# A nanobody against ribonuclease VapC

The target was ribonuclease VapC from an Alphaproteobacteria bacterium, possibly a single domain of the protein.

Target sequence: MLRACARFRLRHVEGPHGYGRCGRLGSQPSQGAPFLLIDSDVVIGFLRGRAPAREAISKQHPVRISTVTYMEVAQGVRNRQELQLFRWTVRTYGWRILPLTEEIGSRAISYVEEYALSHGMRMGDALVAASAVVSGLGLLTGNVRHYRFLPGLALERYDPAGRSV

Starting nanobody: DVQLQASGGGSVQAGGSLRLSCVASQNLDIDDLMGWYRQVPGSQRERVALISGSRIRYAGSVEGRFTISRDNAKNSIYLQMNNLKPEDSAVYYCRALVDRVYWGQGTQVTVSS

Folding the sequences together gives this model.
Amino acid sequence: MLRACARFRLRHVEGPHGYGRCGRLGSQPSQGAPFLLIDSDVVIGFLRGRAPAREAISKQHPVRISTVTYMEVAQGVRNRQELQLFRWTVRTYGWRILPLTEEIGSRAISYVEEYALSHGMRMGDALVAASAVVSGLGLLTGNVRHYRFLPGLALERYDPAGRSV
Amino acid sequence: DVQLQASGGGSVQAGGSLRLSCVASQNLDIDDLMGWYRQVPGSQRERVALISGSRIRYAGSVEGRFTISRDNAKNSIYLQMNNLKPEDSAVYYCRALVDRVYWGQGTQVTVSS
């Protein structure tokens, strides 16, 4: 590996996509994957064995989800066995569940006030977005349209259609 | 309850260096997300550098000039700031995401032309 130039490091900006990479900086510590909050559609895909979800989640150490996401997954399970798998997964792999704090609630109120009429923003999405922003995390979701209008939220797109490898 | 104490701010001329330190009041998990933010009056706090385990991310505006590091034995993170510019002038805050977000008190960095 020849020396890589430090042309671009991911900035703390809207949108998860960085500019082009110059991969010749063998002497500097590598930047890791983005720090992400994981949305419920990704978690559900993971529980059901979808390769794209498994790939995405494998990059997170630890996996972080909001309290809202936990409830959405638990509500969406098909049976008790799937619920137990989810609980076992969270405990065994040390997934972290971020609480709904006063600051997160306040941010979510502002999001709903500003974007519910204009963009149809729903309470659950507002709380998930607020959890990510307040916590300094990007959000990994397949529901990019639900969030892309929010300033200051870094999004990583999850493709549930299986365009993973 | 986690308390964070930041130090190391001060005044320097452009092109100078400073090293910020942040000490946590208790042992933190290596995978807790820690980092530095900065704020100028009238603006939102902006992310400067984040660290969790071996994963590090920088704001583009500080790329190649700032280095974050962590010493778990001392419950500390550091920000080495080289080639400082006047636009780096801000109050710098240490932050940890553990169960929730904890903020340290700010330390002022002033870079004169």

The site included target F35, R64 and R96 in strands, V134 and S135 in a helix, and loop residues such as P34, P62 and L137. Numbering ran sequentially along each chain, without an antibody numbering scheme.

Every structure and binding effect described here was computed, and none was measured. In each round, a script made replacements in the reference, the best design so far. The modelled pose generally shifted as well, so contacts could change away from the replaced residue.

## CDR1 and CDR2 around target F35

Round 1 tested L33D in CDR1. Verdict: a predicted loss. Binder L33 had packed against target F35. The aspartate kept that contact and added a salt bridge to target R64, but binder R55 and I56 lost their hydrogen bonds to the target backbone. The new charge pair apparently did not repay those losses or the cost of putting a carboxylate beside an aromatic ring.

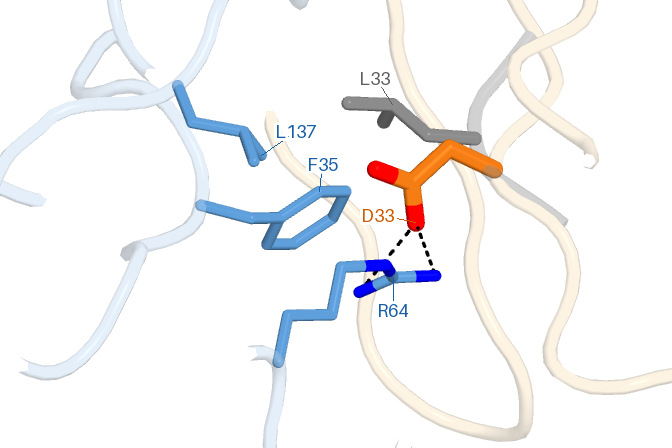
L33D near target F35, R64 and L137, with the old side chain gray, the new one orange and target residues blue. In every panel, a dashed line is a polar contact in that particular model; a bond that most other predictions lack is treated as absent in the text.

In round 2, predicted binding for the CDR2 variant L50R/R57A was stronger than for the reference. Like the leucine, R50 lay against target F35, but it also hydrogen-bonded to the backbone of target G136. Arginine can supply both a long packing surface and a polar tip. A57 kept contact with target F35 and gave up P34, while binder R55 and I56 each lost a hydrogen bond. Neither replacement could be credited alone, and both entered the reference.

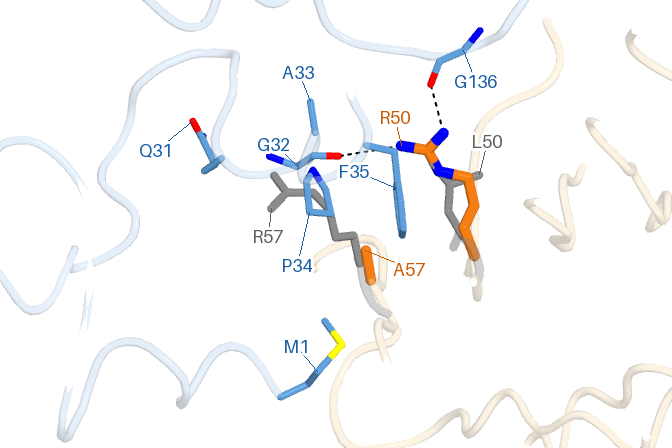
L50R and R57A with target P34, F35 and G136.

## CDR3 and the neighbouring loops

Round 3 made R100K in CDR3, and the modelled grip neither tightened nor loosened. Binder R100 had only grazed target T101, whereas the lysine rested against it. This exchange of one long cation for another seemed to matter little, and R100 stayed.

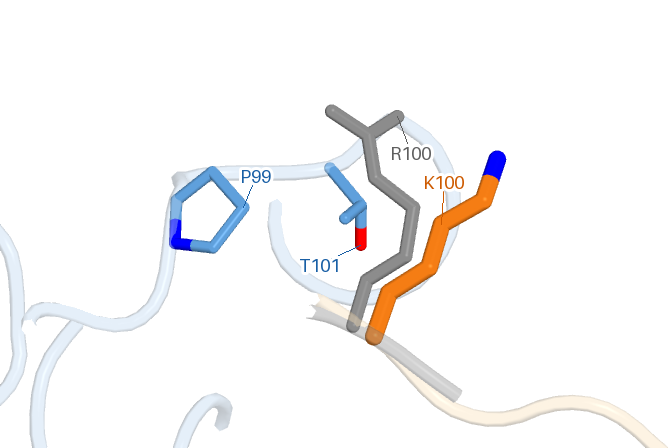
R100K beside target P99 and T101.

Round 4 paired D31F in CDR1 with R50L in CDR2. Verdict: a predicted loss. F31 retained the aspartate's packing on target P62 and backbone hydrogen bond to target R64, and added contact with H61. L50 still met target F35 but could not donate a side-chain hydrogen bond to G136. That missing bond was a plausible cost, although the phenylalanine may also have contributed.

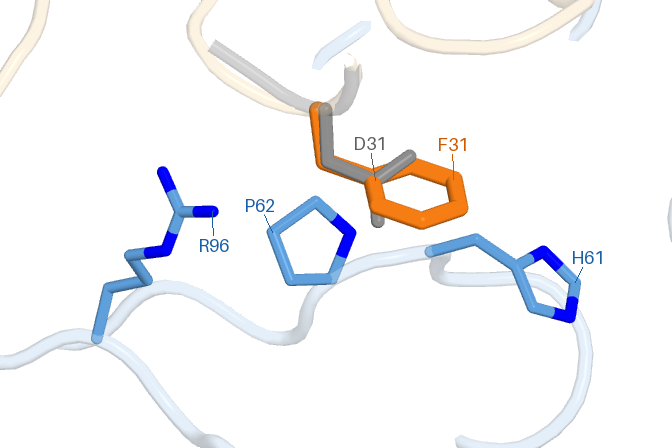
D31F near target H61, P62 and R96, with the old binder laid onto the new pose.

In round 5, predicted binding for V101Y in CDR3 was far weaker than for the reference. The valine had lightly brushed target V134 and S135. The tyrosine packed against V134 and E103 and hydrogen-bonded to E103, while binder framework residue R47 lost its bond to the backbone of target G136. The bulky ring may have gained its contacts by displacing the rest of the nanobody.

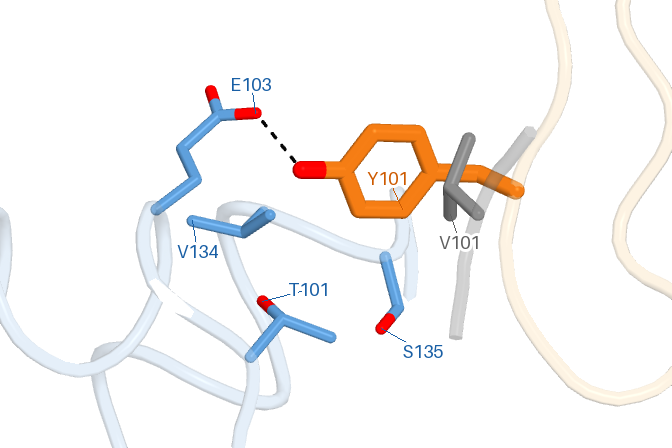
V101Y with target E103, V134 and S135.

Round 6 combined R50L and S52D in CDR2, and the modelled grip loosened sharply. L50 touched target L25 and F35 but lost the bond to G136. D52 kept the serine's contact with target F35 and added a salt bridge to R64. That bridge was evidently insufficient in this combination, though the two effects could not be separated.

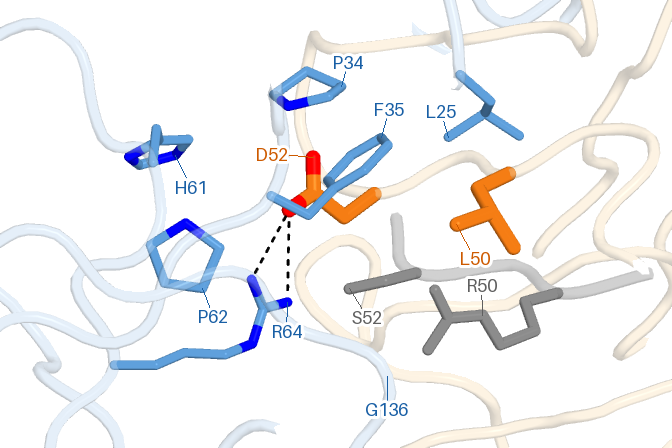
R50L and S52D among target L25, F35, R64 and G136.

Round 7 tested L97M in CDR3. Verdict: a predicted loss. The leucine had packed against target S135 and L137, and the methionine reached R64 and L98 as well. The contacts did not explain the decline, although a more flexible side chain may have cost more to hold in place.

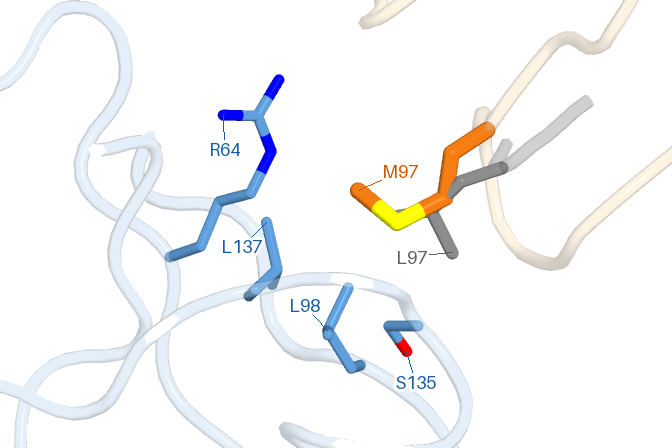
L97M with target R64, L98, S135 and L137.

## The face around target F35 and R64

In round 8, predicted binding for L33E was weaker than for the reference. The glutamate lay against target F35, as the leucine had, without forming a salt bridge. The backbone hydrogen bond to target R64 passed from binder D31 to binder V98. Together with L33D, this suggested that an acid suited this packing position poorly.

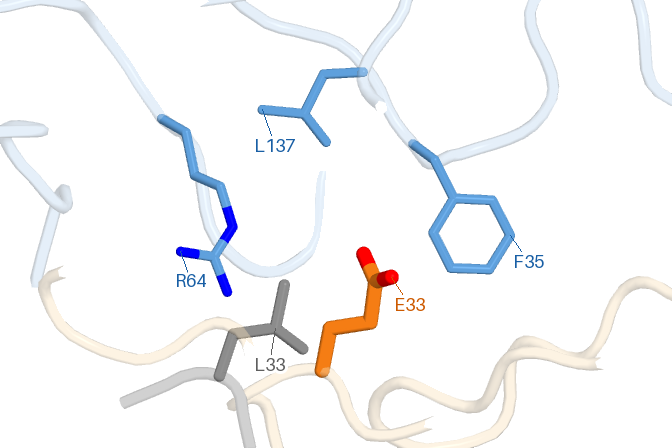
L33E near target F35, R64 and L137.

Round 9 made S52E, and the modelled grip tightened. The serine had packed only against target F35, whereas the glutamate also met P62 and formed a salt bridge with R64. Its length probably let it pack and pair its charge at once. Binder D31 gained a hydrogen bond to target H61 and binder R100 settled against target T101, although binder R47 lost its bond to target G136. E52 joined R50 and A57 in the reference.

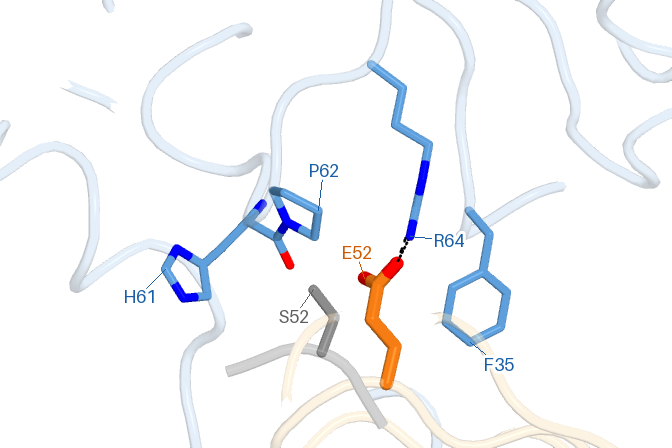
S52E with target F35, H61, P62 and R64.

Round 10 paired S54D and A57R in CDR2. Verdict: neutral in the prediction. Position 54 exchanged a glancing contact with target L2 for equally faint ones with C22 and G23. R57 packed against target F35 just as the alanine had, and binder R47 regained its bond to target G136. The reference was kept, with little sign that position 57 needed a long side chain.

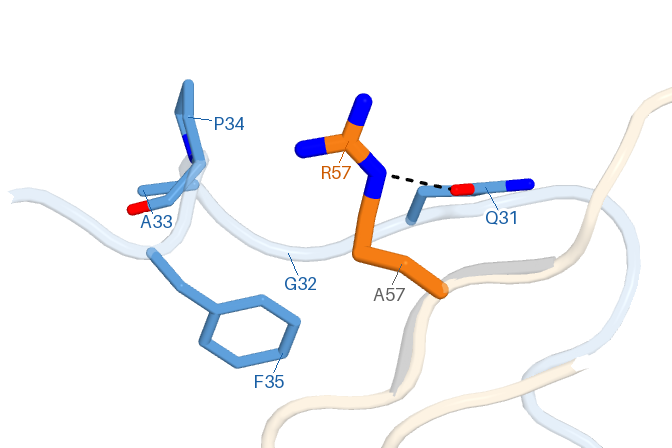
A57R near target P34 and F35, with the old binder laid onto the new pose.

## CDR3 and the target contacts of CDR1 and CDR2

In round 11, predicted binding for R95S in CDR3 was stronger than for the reference. The arginine had hydrogen-bonded to the backbone of target V134 and S135, while the serine made no lasting target contact. Binder R47 recovered its bond to target G136, but that had also happened in round 10 without a gain. The contacts therefore left the result unexplained, though removing a bulky, charged group may have eased the fit. S95 was carried forward.

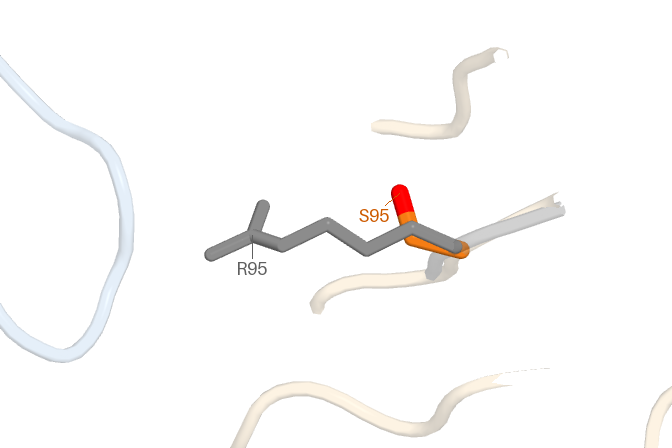
R95S, with the old binder laid onto the new pose and no target residue close enough to draw.

Round 12 made L33F, and the modelled grip loosened drastically. The leucine had sat against target F35, but the variant could not be placed on the target with confidence, so its contacts were unknown. A rigid ring may have been too large here, which suggested that hydrophobicity alone was not enough.

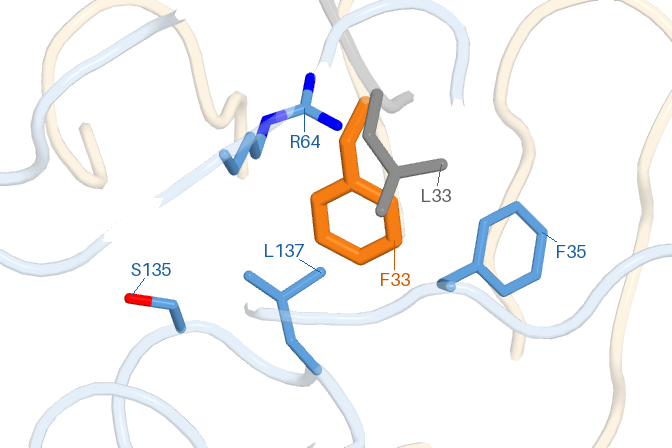
L33F near target F35, R64, S135 and L137.

Round 13 paired D99W and R100A in CDR3. Verdict: a predicted loss. The tryptophan packed against target P99, as the aspartate had, and found no further partner despite its size. The alanine scarcely reached target T101, against which the arginine had rested. Either exposed aromatic surface or reduced packing could have been responsible.

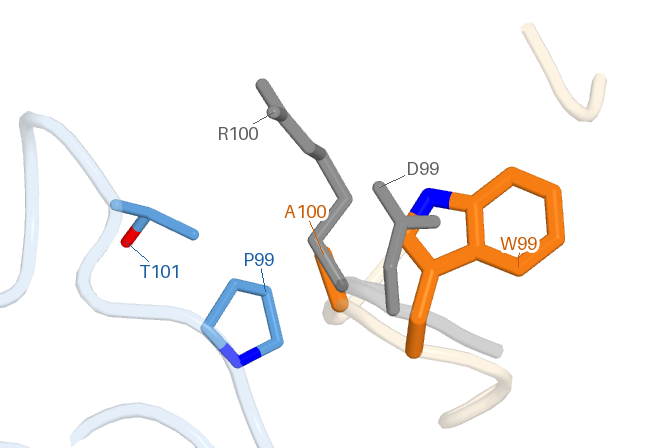
D99W and R100A beside target P99 and T101.

In round 14, predicted binding for R55W/D99M was far weaker than for the reference. In CDR2, R55 had packed against target Y19 and F35 and hydrogen-bonded to the backbone of P34. The tryptophan lost those interactions and lay against target G32 and P34 instead. M99 kept contact with target P99 and added I97. The changes at position 55 seemed the likelier cause, but were not isolated.

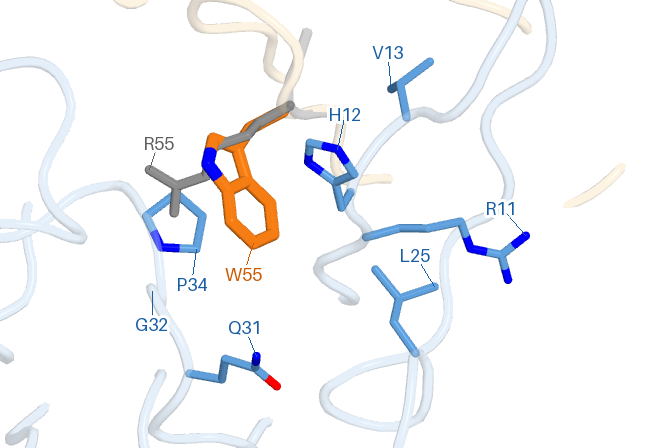
R55W near target Q31, G32 and P34, with the old binder laid onto the new pose.

## CDR2 and the target's P34 and R64

Round 15 combined E52S and S54D, and the modelled grip loosened. S52 kept contact with target F35 and hydrogen-bonded to the backbone of H61, but lost the P62 packing and R64 salt bridge. Position 54 went from no stable contact to brushing target R7, and binder R55 gained a bond to the backbone of target K59. Given round 9, removing the glutamate probably explained the decline.

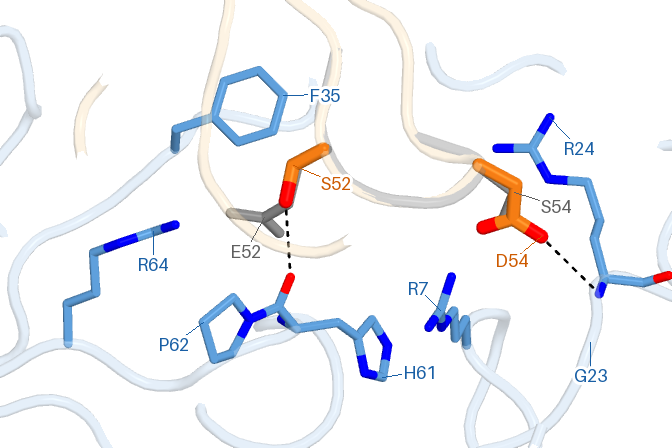
E52S and S54D with target R7, F35, H61, P62 and R64, the old binder laid onto the new pose.

Round 16 paired R50L and E52S. Verdict: a large predicted loss. Both residues still touched target F35, but the G136 hydrogen bond, P62 packing and R64 salt bridge were gone. The result suggested that covering F35 was insufficient without the interactions around it.

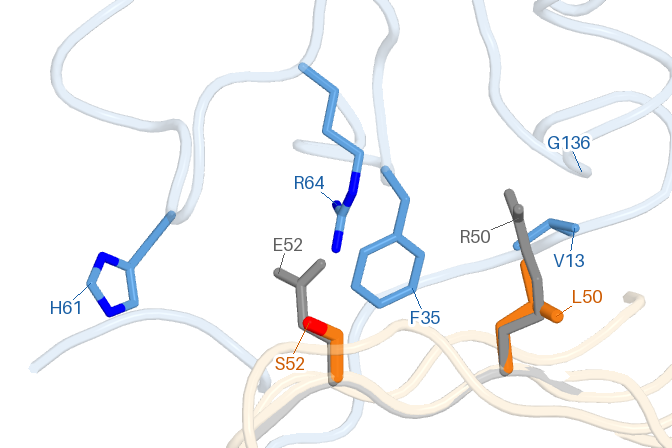
R50L and E52S near target F35, R64 and G136, with the old binder laid onto the new pose.

In round 17, predicted binding for E52D was weaker than for the reference. The aspartate kept target F35 but lost P62 and the R64 salt bridge. Binder R55 moved close to the like-charged target R64, although binder I56 gained a backbone bond to target S30. Aspartate had reached R64 in round 6, so its shorter chain probably made the bridge more dependent on the pose.

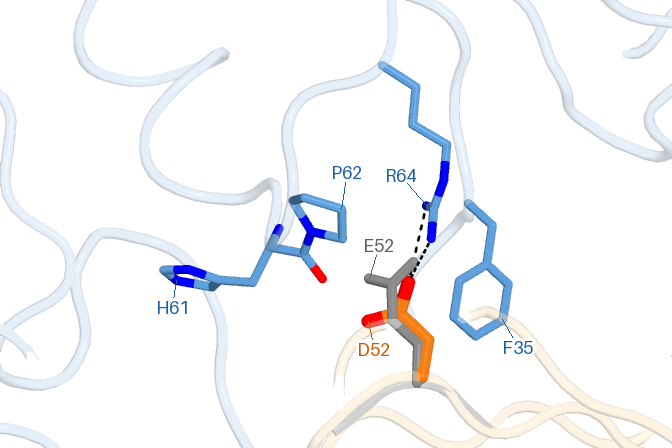
E52D with target F35, P62 and R64, the old binder laid onto the new pose.

Round 18 combined D32E in CDR1 with R55H, and the modelled grip loosened greatly. E32 preserved the salt bridge to target R96. H55 packed against target P34 and F35, but lost the arginine's contact with Y19 and hydrogen bond to P34. As in round 14, this pointed to position 55 without excluding the accompanying replacement.

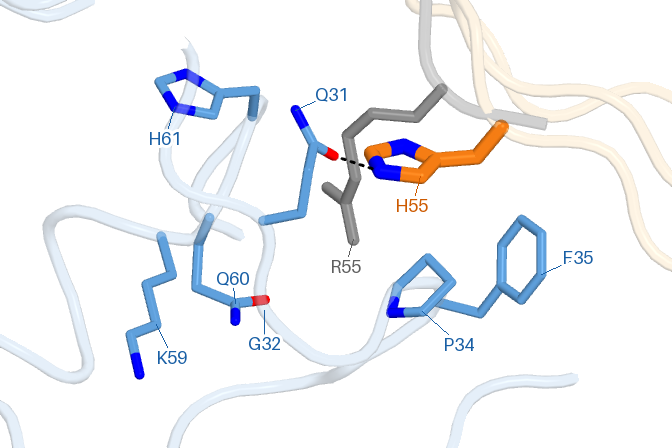
R55H near target P34, F35 and H61.

## The whole interface

The best design came from round 11 and carried L50R, S52E, R57A and R95S. It was predicted to bind far better than the start, with a confidently modelled interface.

Final sequence: DVQLQASGGGSVQAGGSLRLSCVASQNLDIDDLMGWYRQVPGSQRERVARIEGSRIAYAGSVEGRFTISRDNAKNSIYLQMNNLKPEDSAVYYCSALVDRVYWGQGTQVTVSS

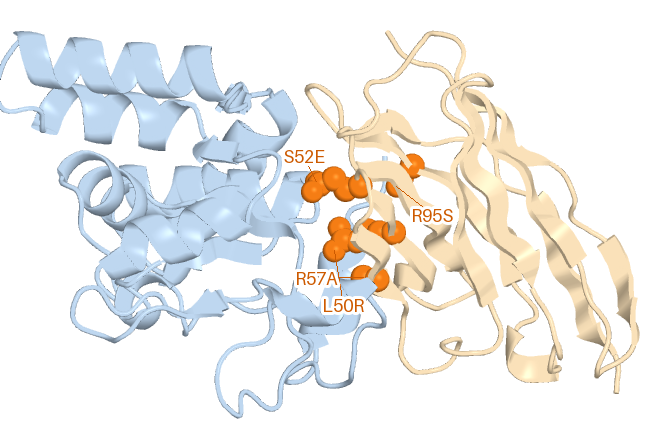
The final complex, with the target pale blue, the binder pale orange and the side chains that differ from the start as orange spheres.

The predictions favored a binder that surrounded target F35 and engaged the polar groups nearby. At binder position 33, they preferred leucine to either acid or phenylalanine. At 52, they preferred glutamate, which reached both target P62 and R64, to serine or aspartate. Arginines at binder 50 and 55 combined packing with hydrogen bonds to the backbone of target G136 and P34, although both were only tested alongside other replacements.

Binder D29 and D32 paired with target R96, D31 met target P62 and R64, and binder R47 also bonded to target G136. In CDR3, the predictions favored serine over arginine at 95, leucine over methionine at 97 and valine over tyrosine at 101. They argued against adding aromatic bulk at the positions tried, and against pursuing extra contacts at the expense of the arrangement around target F35.